The target was a bacterial type 1 glutamine amidotransferase domain-containing protein.

Target sequence: SDSIYFTGGHGVMWDFPDDAGLQRLTREIYQRGGIVSSVCHGYCGLLNTRLDDGRLLVAGRRLTGYSWIEEVLAGVARKVPYNVEEEMKRRGALYERSLLPFTSKVVVDGRLVTGQNPQSAKATAEQVAALLG

Starting minibinder sequence: MKVSFRNLRSRNLRGRLRSVLILVISLKKGGRTLIFVVSVDDKRSLRVEIEETRDVATVTLRDDDGPYATIEIALD

Folding the sequences together gives this model.
Amino acid sequence: SDSIYFTGGHGVMWDFPDDAGLQRLTREIYQRGGIVSSVCHGYCGLLNTRLDDGRLLVAGRRLTGYSWIEEVLAGVARKVPYNVEEEMKRRGALYERSLLPFTSKVVVDGRLVTGQNPQSAKATAEQVAALLG
Amino acid sequence: MKVSFRNLRSRNLRGRLRSVLILVISLKKGGRTLIFVVSVDDKRSLRVEIEETRDVATVTLRDDDGPYATIEIALD
Repeated sequence: SDSIYFTGGHGVMWDFPDDAGLQRLTREIYQRGGIVSSVCHGYCGLLNTRLDDGRLLVAGRRLTGYSWIEEVLAGVARKVPYNVEEEMKRRGALYERSLLPFTSKVVVDGRLVTGQNPQSAKATAEQVAALLG
Repeated sequence: MKVSFRNLRSRNLRGRLRSVLILVISLKKGGRTLIFVVSVDDKRSLRVEIEETRDVATVTLRDDDGPYATIEIALD
């Protein structure tokens, strides 16, 4: 019925993962048939959302988000509090990224729609709009 | 349009305070709700632009660096 869209730069990495309200809102939207989406570092908001059966939303799902190599190339790898790409893989997500950093990549896995980086924002939104349609 | 704010404040890599905003946007046609979860620094503004025409609803979130979320939804 609806959608939730996580976005923002690396600063969200301190705020998003452990927010119980965001986890509950994401679970409710997803389980009602809504769309869960993220762009860039926003995907850290998806790390800890559990569905009603106790499984992580991201477990076994195809997705993307700001890659570790992009963090390194942007010069902030030593400053961020954790490696989101690795944390996603540890949770069983099937992480995908573009071959070249800073190029557009969107992954659609059912009602989970993720864009890798700021260059992906338009394409991600287009996929969300199409699913809402 | 409904806009809800949640203020969770922490510091980013440069020591600036941040607010986490939950923007709930209810579209008149079709009853669809878009929820954007964003974080903005205290030295930046968040601008929300909503344009609803007969055929299309467009939601754009901008900060000082430009647009970072745009969704266009076809209306019946």

All structures and binding outcomes described here came from computation, not from experiment.

## Design 1

The binder changes L13->V and I22->A were predicted to be beneficial. Both shortened a hydrophobic side chain, giving up contact with target W14 and L22, respectively. Elsewhere, binder R9 gained a salt bridge to target D19, which may have outweighed those losses. This design replaced the starting sequence as the template, the best design so far and the basis for the next comparison.

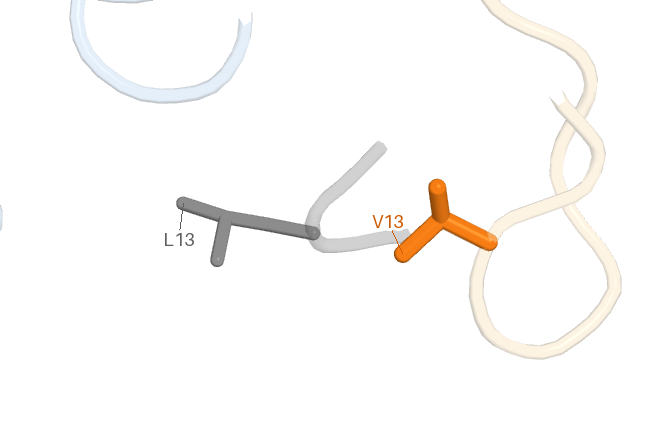
L13->V, with the old side chain gray and the new one orange; target residues, blue in the close-ups, are too distant to appear here. In every panel, a dashed line is a polar contact in that particular model; some don't hold up in repeat predictions, and the text doesn't count them.

## Design 2

S39->K with E72->W was predicted to be strongly deleterious, and no reliable complex was obtained. In the template, S39 on strand 3 had hydrogen-bonded to target D15, and E72 on strand 6 had formed a salt bridge with target K122. Tryptophan could not preserve that charge pair, although either change may have been responsible.

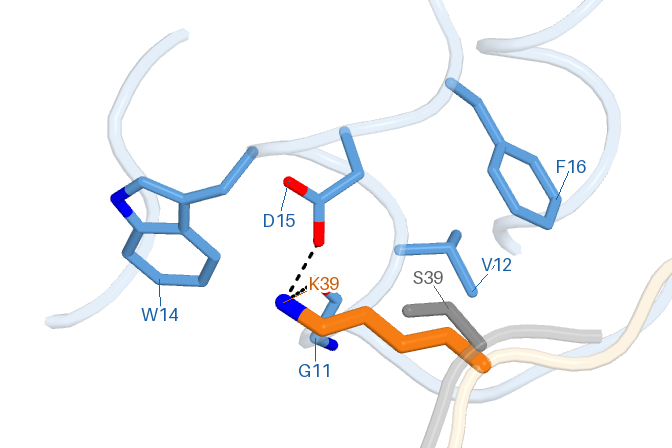
S39->K with target G11, V12, W14, D15 and F16.

## Design 3

Together, L34->N, I35->Q and V37->L were predicted to be highly deleterious, leaving the binding mode unresolved. Binder I35 and V37 had paired through their backbones with the target's S3–T7 segment, while their side chains met target I4 and, for V37, F6, F16 and L22. Adding polar groups and losing β-branching probably suited this hydrophobic strand pairing poorly.

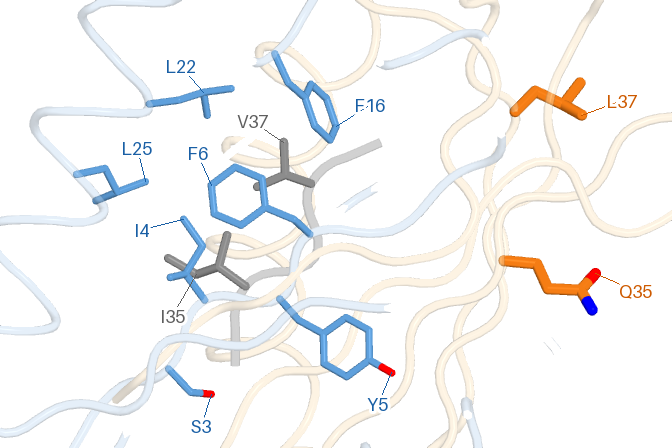
V37->L and I35->Q with target I4, Y5, F6, F16, L22 and L25.

## Design 4

R32->K and L34->I were predicted to be beneficial. L34 had only grazed target S3 and Y5, whereas I34 rested against target L132. Loop residue 32 shifted from target L132 to D2, and binder T33 gained a backbone hydrogen bond with target D2. Isoleucine's preference for strands may have helped, and both changes entered the template.

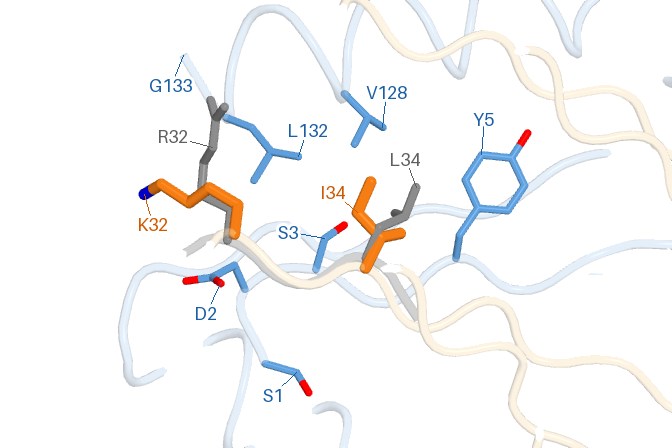
R32->K and L34->I with target D2, S3, Y5 and L132.

## Design 5

The combination of V38->D and K43->G was predicted to be deleterious. D38 contacted target T7 more than valine had, but neighboring binder V37 lost a hydrogen bond to that residue. Loop position 43 had no lasting contact in either form. Aspartate, a poor strand former, may have disturbed the pairing.

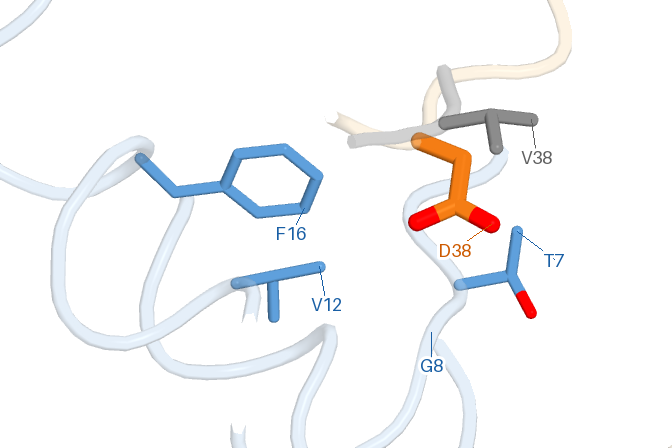
V38->D with target T7, G8, V12 and F16.

## Design 6

Introducing I34->R, T70->W and A74->Y was predicted to be strongly deleterious, with no credible placement of the binder. I34 had lain against target L132, and T70 and A74 on strand 6 had skimmed target A121 and A129. A charge beside the leucine, or large rings against the target helix, may have been hard to accommodate.

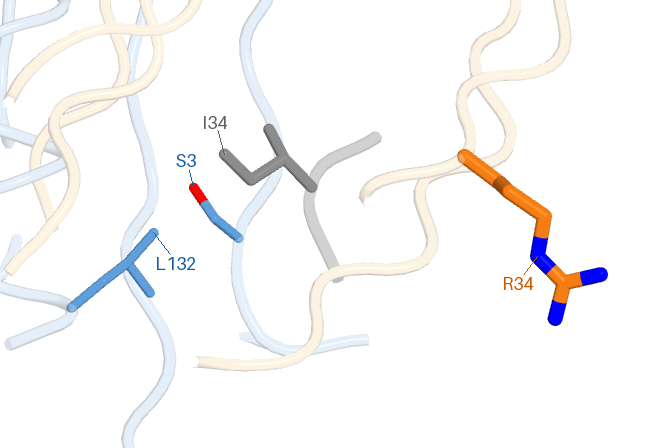
I34->R with target S3 and L132.

## Design 7

R9->L plus L61->A was predicted to be severely deleterious, and the model could not settle on a complex. R9 on strand 1 had formed a salt bridge with target D19 and a hydrogen bond to the target D15 backbone, neither possible for a leucine side chain. L61 had been marginal at target T7, but shortening it could have weakened the binder's fold.

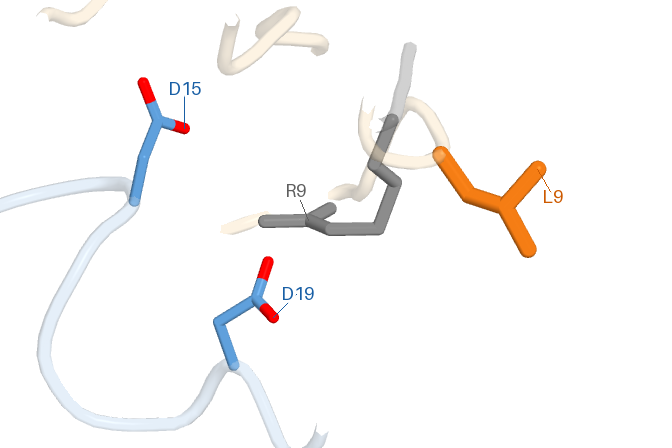
R9->L with target D15 and D19.

## Design 8

K29->P, S39->R and Y68->F were predicted to be beneficial. Where serine had hydrogen-bonded to target D15, R39 formed a salt bridge and also reached the target G11 backbone, a bond that binder R18 gave up. F68 lay against target T7, whereas tyrosine had only brushed target G8. Loop position 29 stayed clear of the target. Arginine's fit to the acidic site was a plausible, though unisolated, explanation, and all three changes were carried forward.

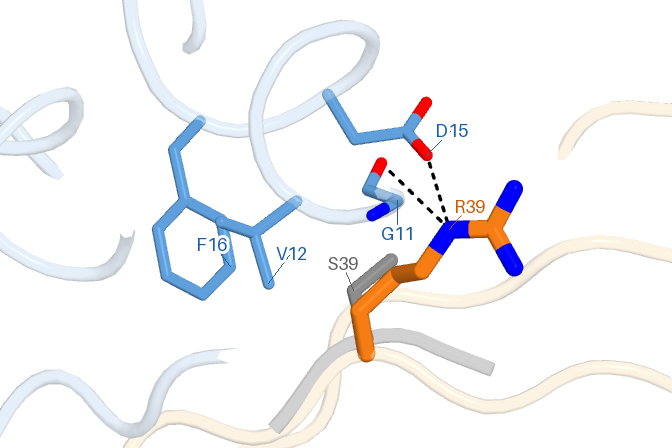
S39->R with target G11, V12, D15 and F16.

## Design 9

Pairing V38->D with R39->N was predicted to be strongly deleterious and gave no dependable structure of the complex. Asparagine could not reproduce the salt bridge from R39 to target D15, and aspartate again replaced a strand-favoring valine near target T7.

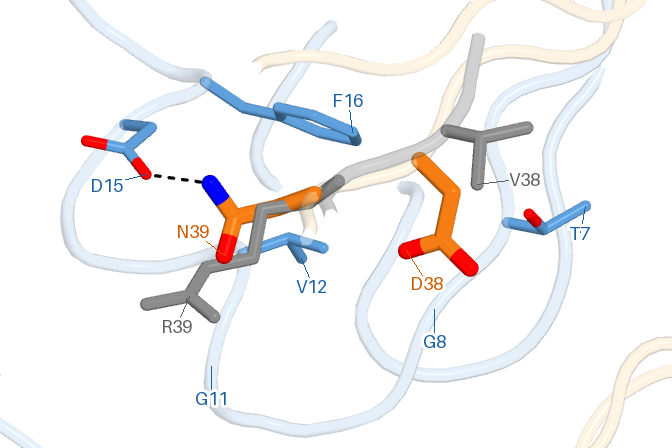
R39->N and V38->D with target T7, G11, V12 and D15.

## Design 10

T33->S and K43->G were predicted to be markedly deleterious. Residue 33 kept its backbone pairing with target S3 and exchanged a hydrogen bond with target S1 for one with D2, while position 43 remained off the interface. These small differences did not explain so large an effect.

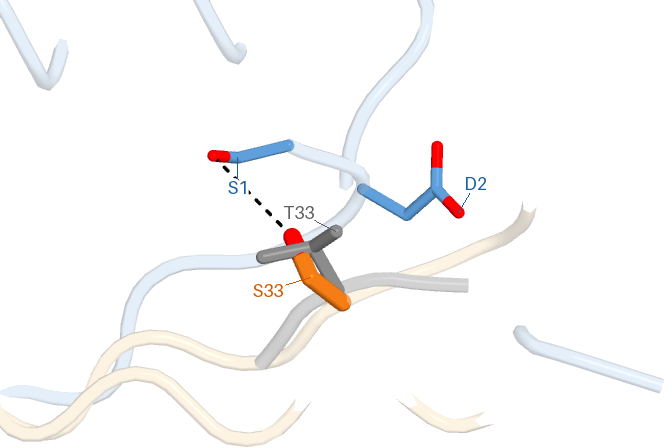
T33->S with target S1 and D2.

## Design 11

F36->D combined with I71->L was predicted to be highly deleterious, and the binder's position became uncertain. F36 had lain against target Y5, and I71 on strand 6 against the helical target residues A125, V128 and A129. Aspartate replaced an aromatic contact with a charge, so the result could not be assigned to the milder leucine change.

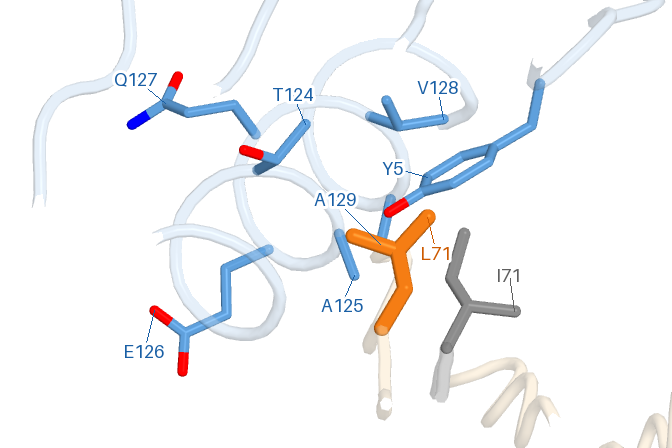
I71->L with target Y5, A125, V128 and A129.

## Design 12

The set I34->L, I71->N and D76->Y was predicted to be strongly deleterious, yielding no trustworthy complex. Leucine at 34 had been compatible with earlier complexes, and D76 had made no lasting contact. The likeliest cause was therefore the polar asparagine facing target A125, V128 and A129.

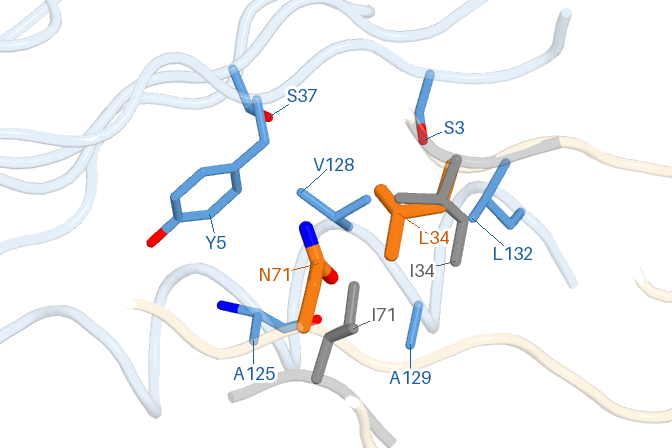
I71->N and I34->L with target A125, V128, A129 and L132.

## Design 13

L8->R, R11->Y and I71->R were predicted to be severely deleterious, with no well-defined binding mode. Charges replaced the hydrophobic side chains that had met target L22 (binder L8) and the target helix around V128 (binder I71). Tyrosine also removed the salt bridge from binder R11 to target D15. Any of these could have contributed.

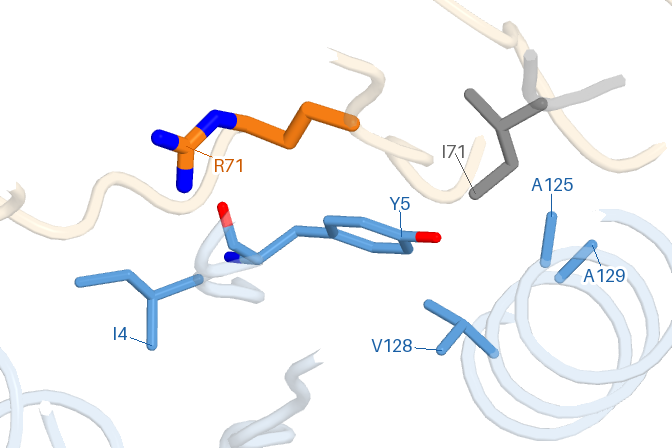
I71->R with target I4, Y5, A125, V128 and A129.

## Design 14

S19->V and L27->I were predicted to be beneficial. Neither position, on strand 2 and in a loop respectively, engaged the target consistently before or after, so contacts did not account for the gain. Valine may have stabilized the binder's sheet. This design became the template.

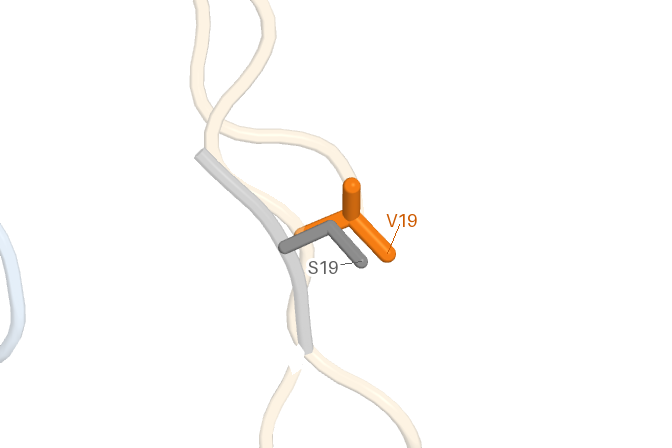
S19->V, with no target residue near enough to draw.

## Design 15

With V38->D and S45->I, the effect was predicted to be strongly deleterious. D38 hydrogen-bonded to target T7, and loop position 45 stayed away from the target. The binder shifted, however, and its L8, V20 and R39 lost contact with target L22, F16 and V12, respectively. The new polar bond apparently did not compensate for the lost packing.

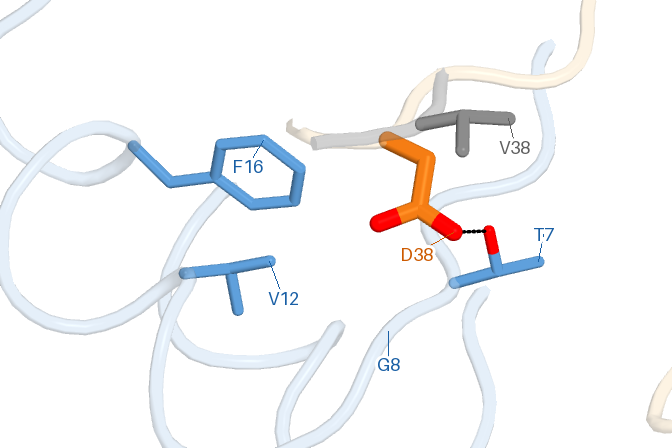
V38->D with target T7, G8, V12 and F16.

## Design 16

The adjacent loop changes D42->G and K43->G were predicted to be highly deleterious, and no convincing complex emerged. Neither original residue had held a target contact. Consecutive glycines may have made the loop after strand 3 too flexible.

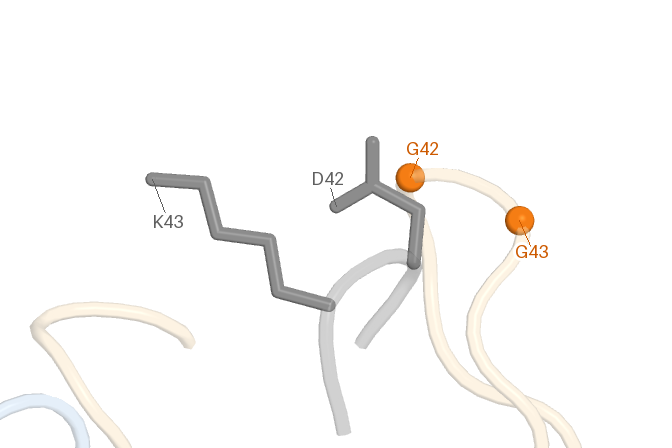
K43->G and D42->G, with no target residue near enough to draw.

## Design 17

V38->D alongside V40->L was predicted to be strongly deleterious, leaving the binder without a reliable placement. V38 had only brushed target T7, and V40 had made no persistent contact. Losing β-branched residues on both sides of binder R39 may have destabilized strand 3.

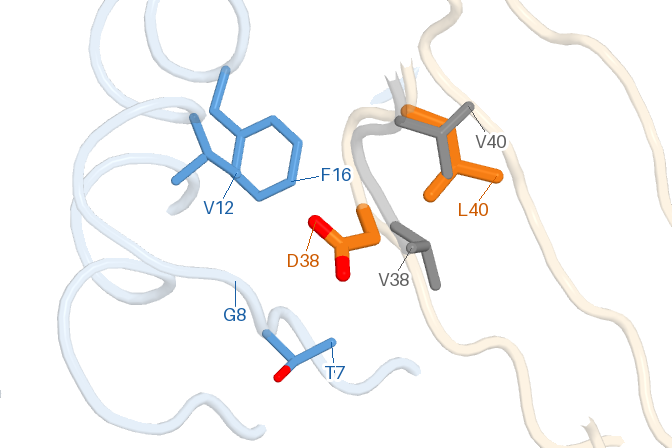
V38->D and V40->L with target T7, G8, V12 and F16.

## Design 18

T33->S, R39->N and F68->V were predicted to be markedly deleterious. S33 kept its pairing with target S3 and hydrogen-bonded to target D2. N39 hydrogen-bonded to target G11 and D15 but lacked arginine's salt bridge and contact with target F16. V68 no longer reached target T7, and binder V20 also lost target F16. Weaker charge pairing and reduced packing probably outweighed the hydrogen bonds gained.

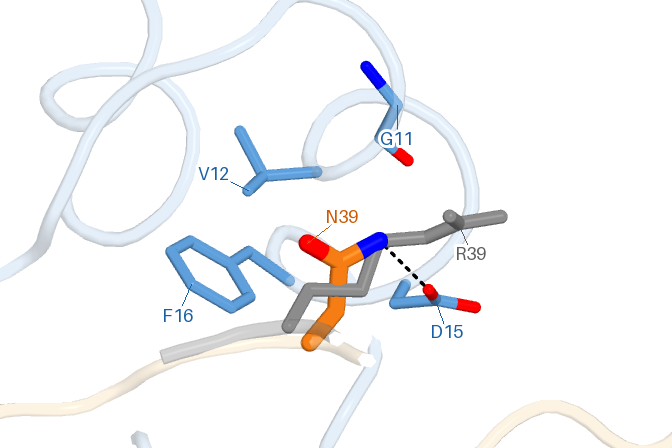
R39->N with target G11, V12, D15 and F16.

## Best design and target preferences

Design 14 was the best overall, with a confidently modelled interface and far better predicted binding than the start. It carried L13->V, S19->V, I22->A, L27->I, K29->P, R32->K, L34->I, S39->R and Y68->F.

Final sequence: MKVSFRNLRSRNVRGRLRVVLALVISIKPGGKTIIFVVRVDDKRSLRVEIEETRDVATVTLRDDDGPFATIEIALD

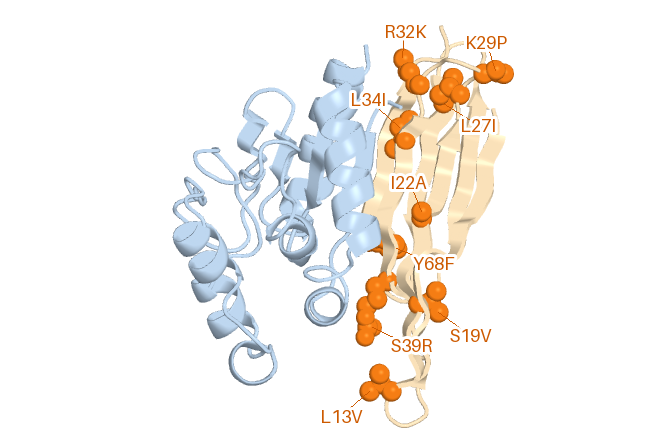
The final complex, with the target pale blue, the binder pale orange and side chains that differ from the start as orange spheres.

Because changes were always made in groups, the preferences at single positions remained inferences. The predictions favored a binder strand rich in β-branched residues, with T33, I35 and V37 pairing with the backbone of target S3, Y5 and T7. Hydrophobic side chains surrounded this pairing: binder I35 and V37 covered target I4, F6, F16, L22 and L25, supported by binder L8 and V20. Binder I34 met target L132, and I71 met target A125, V128 and A129, while phenylalanines at binder 36 and 68 lay against target Y5 and T7. At the acidic edge, the predictions favored arginines, with binder R18 and R39 at target D15 and binder R9 at target D19.

The predictions disfavored polar or charged residues at the hydrophobic positions, as well as loss of the salt bridges. Every design containing V38->D, K43->G, T33->S, R39->N or a replacement for I71 fared worse than its template, including some that gained hydrogen bonds to the target.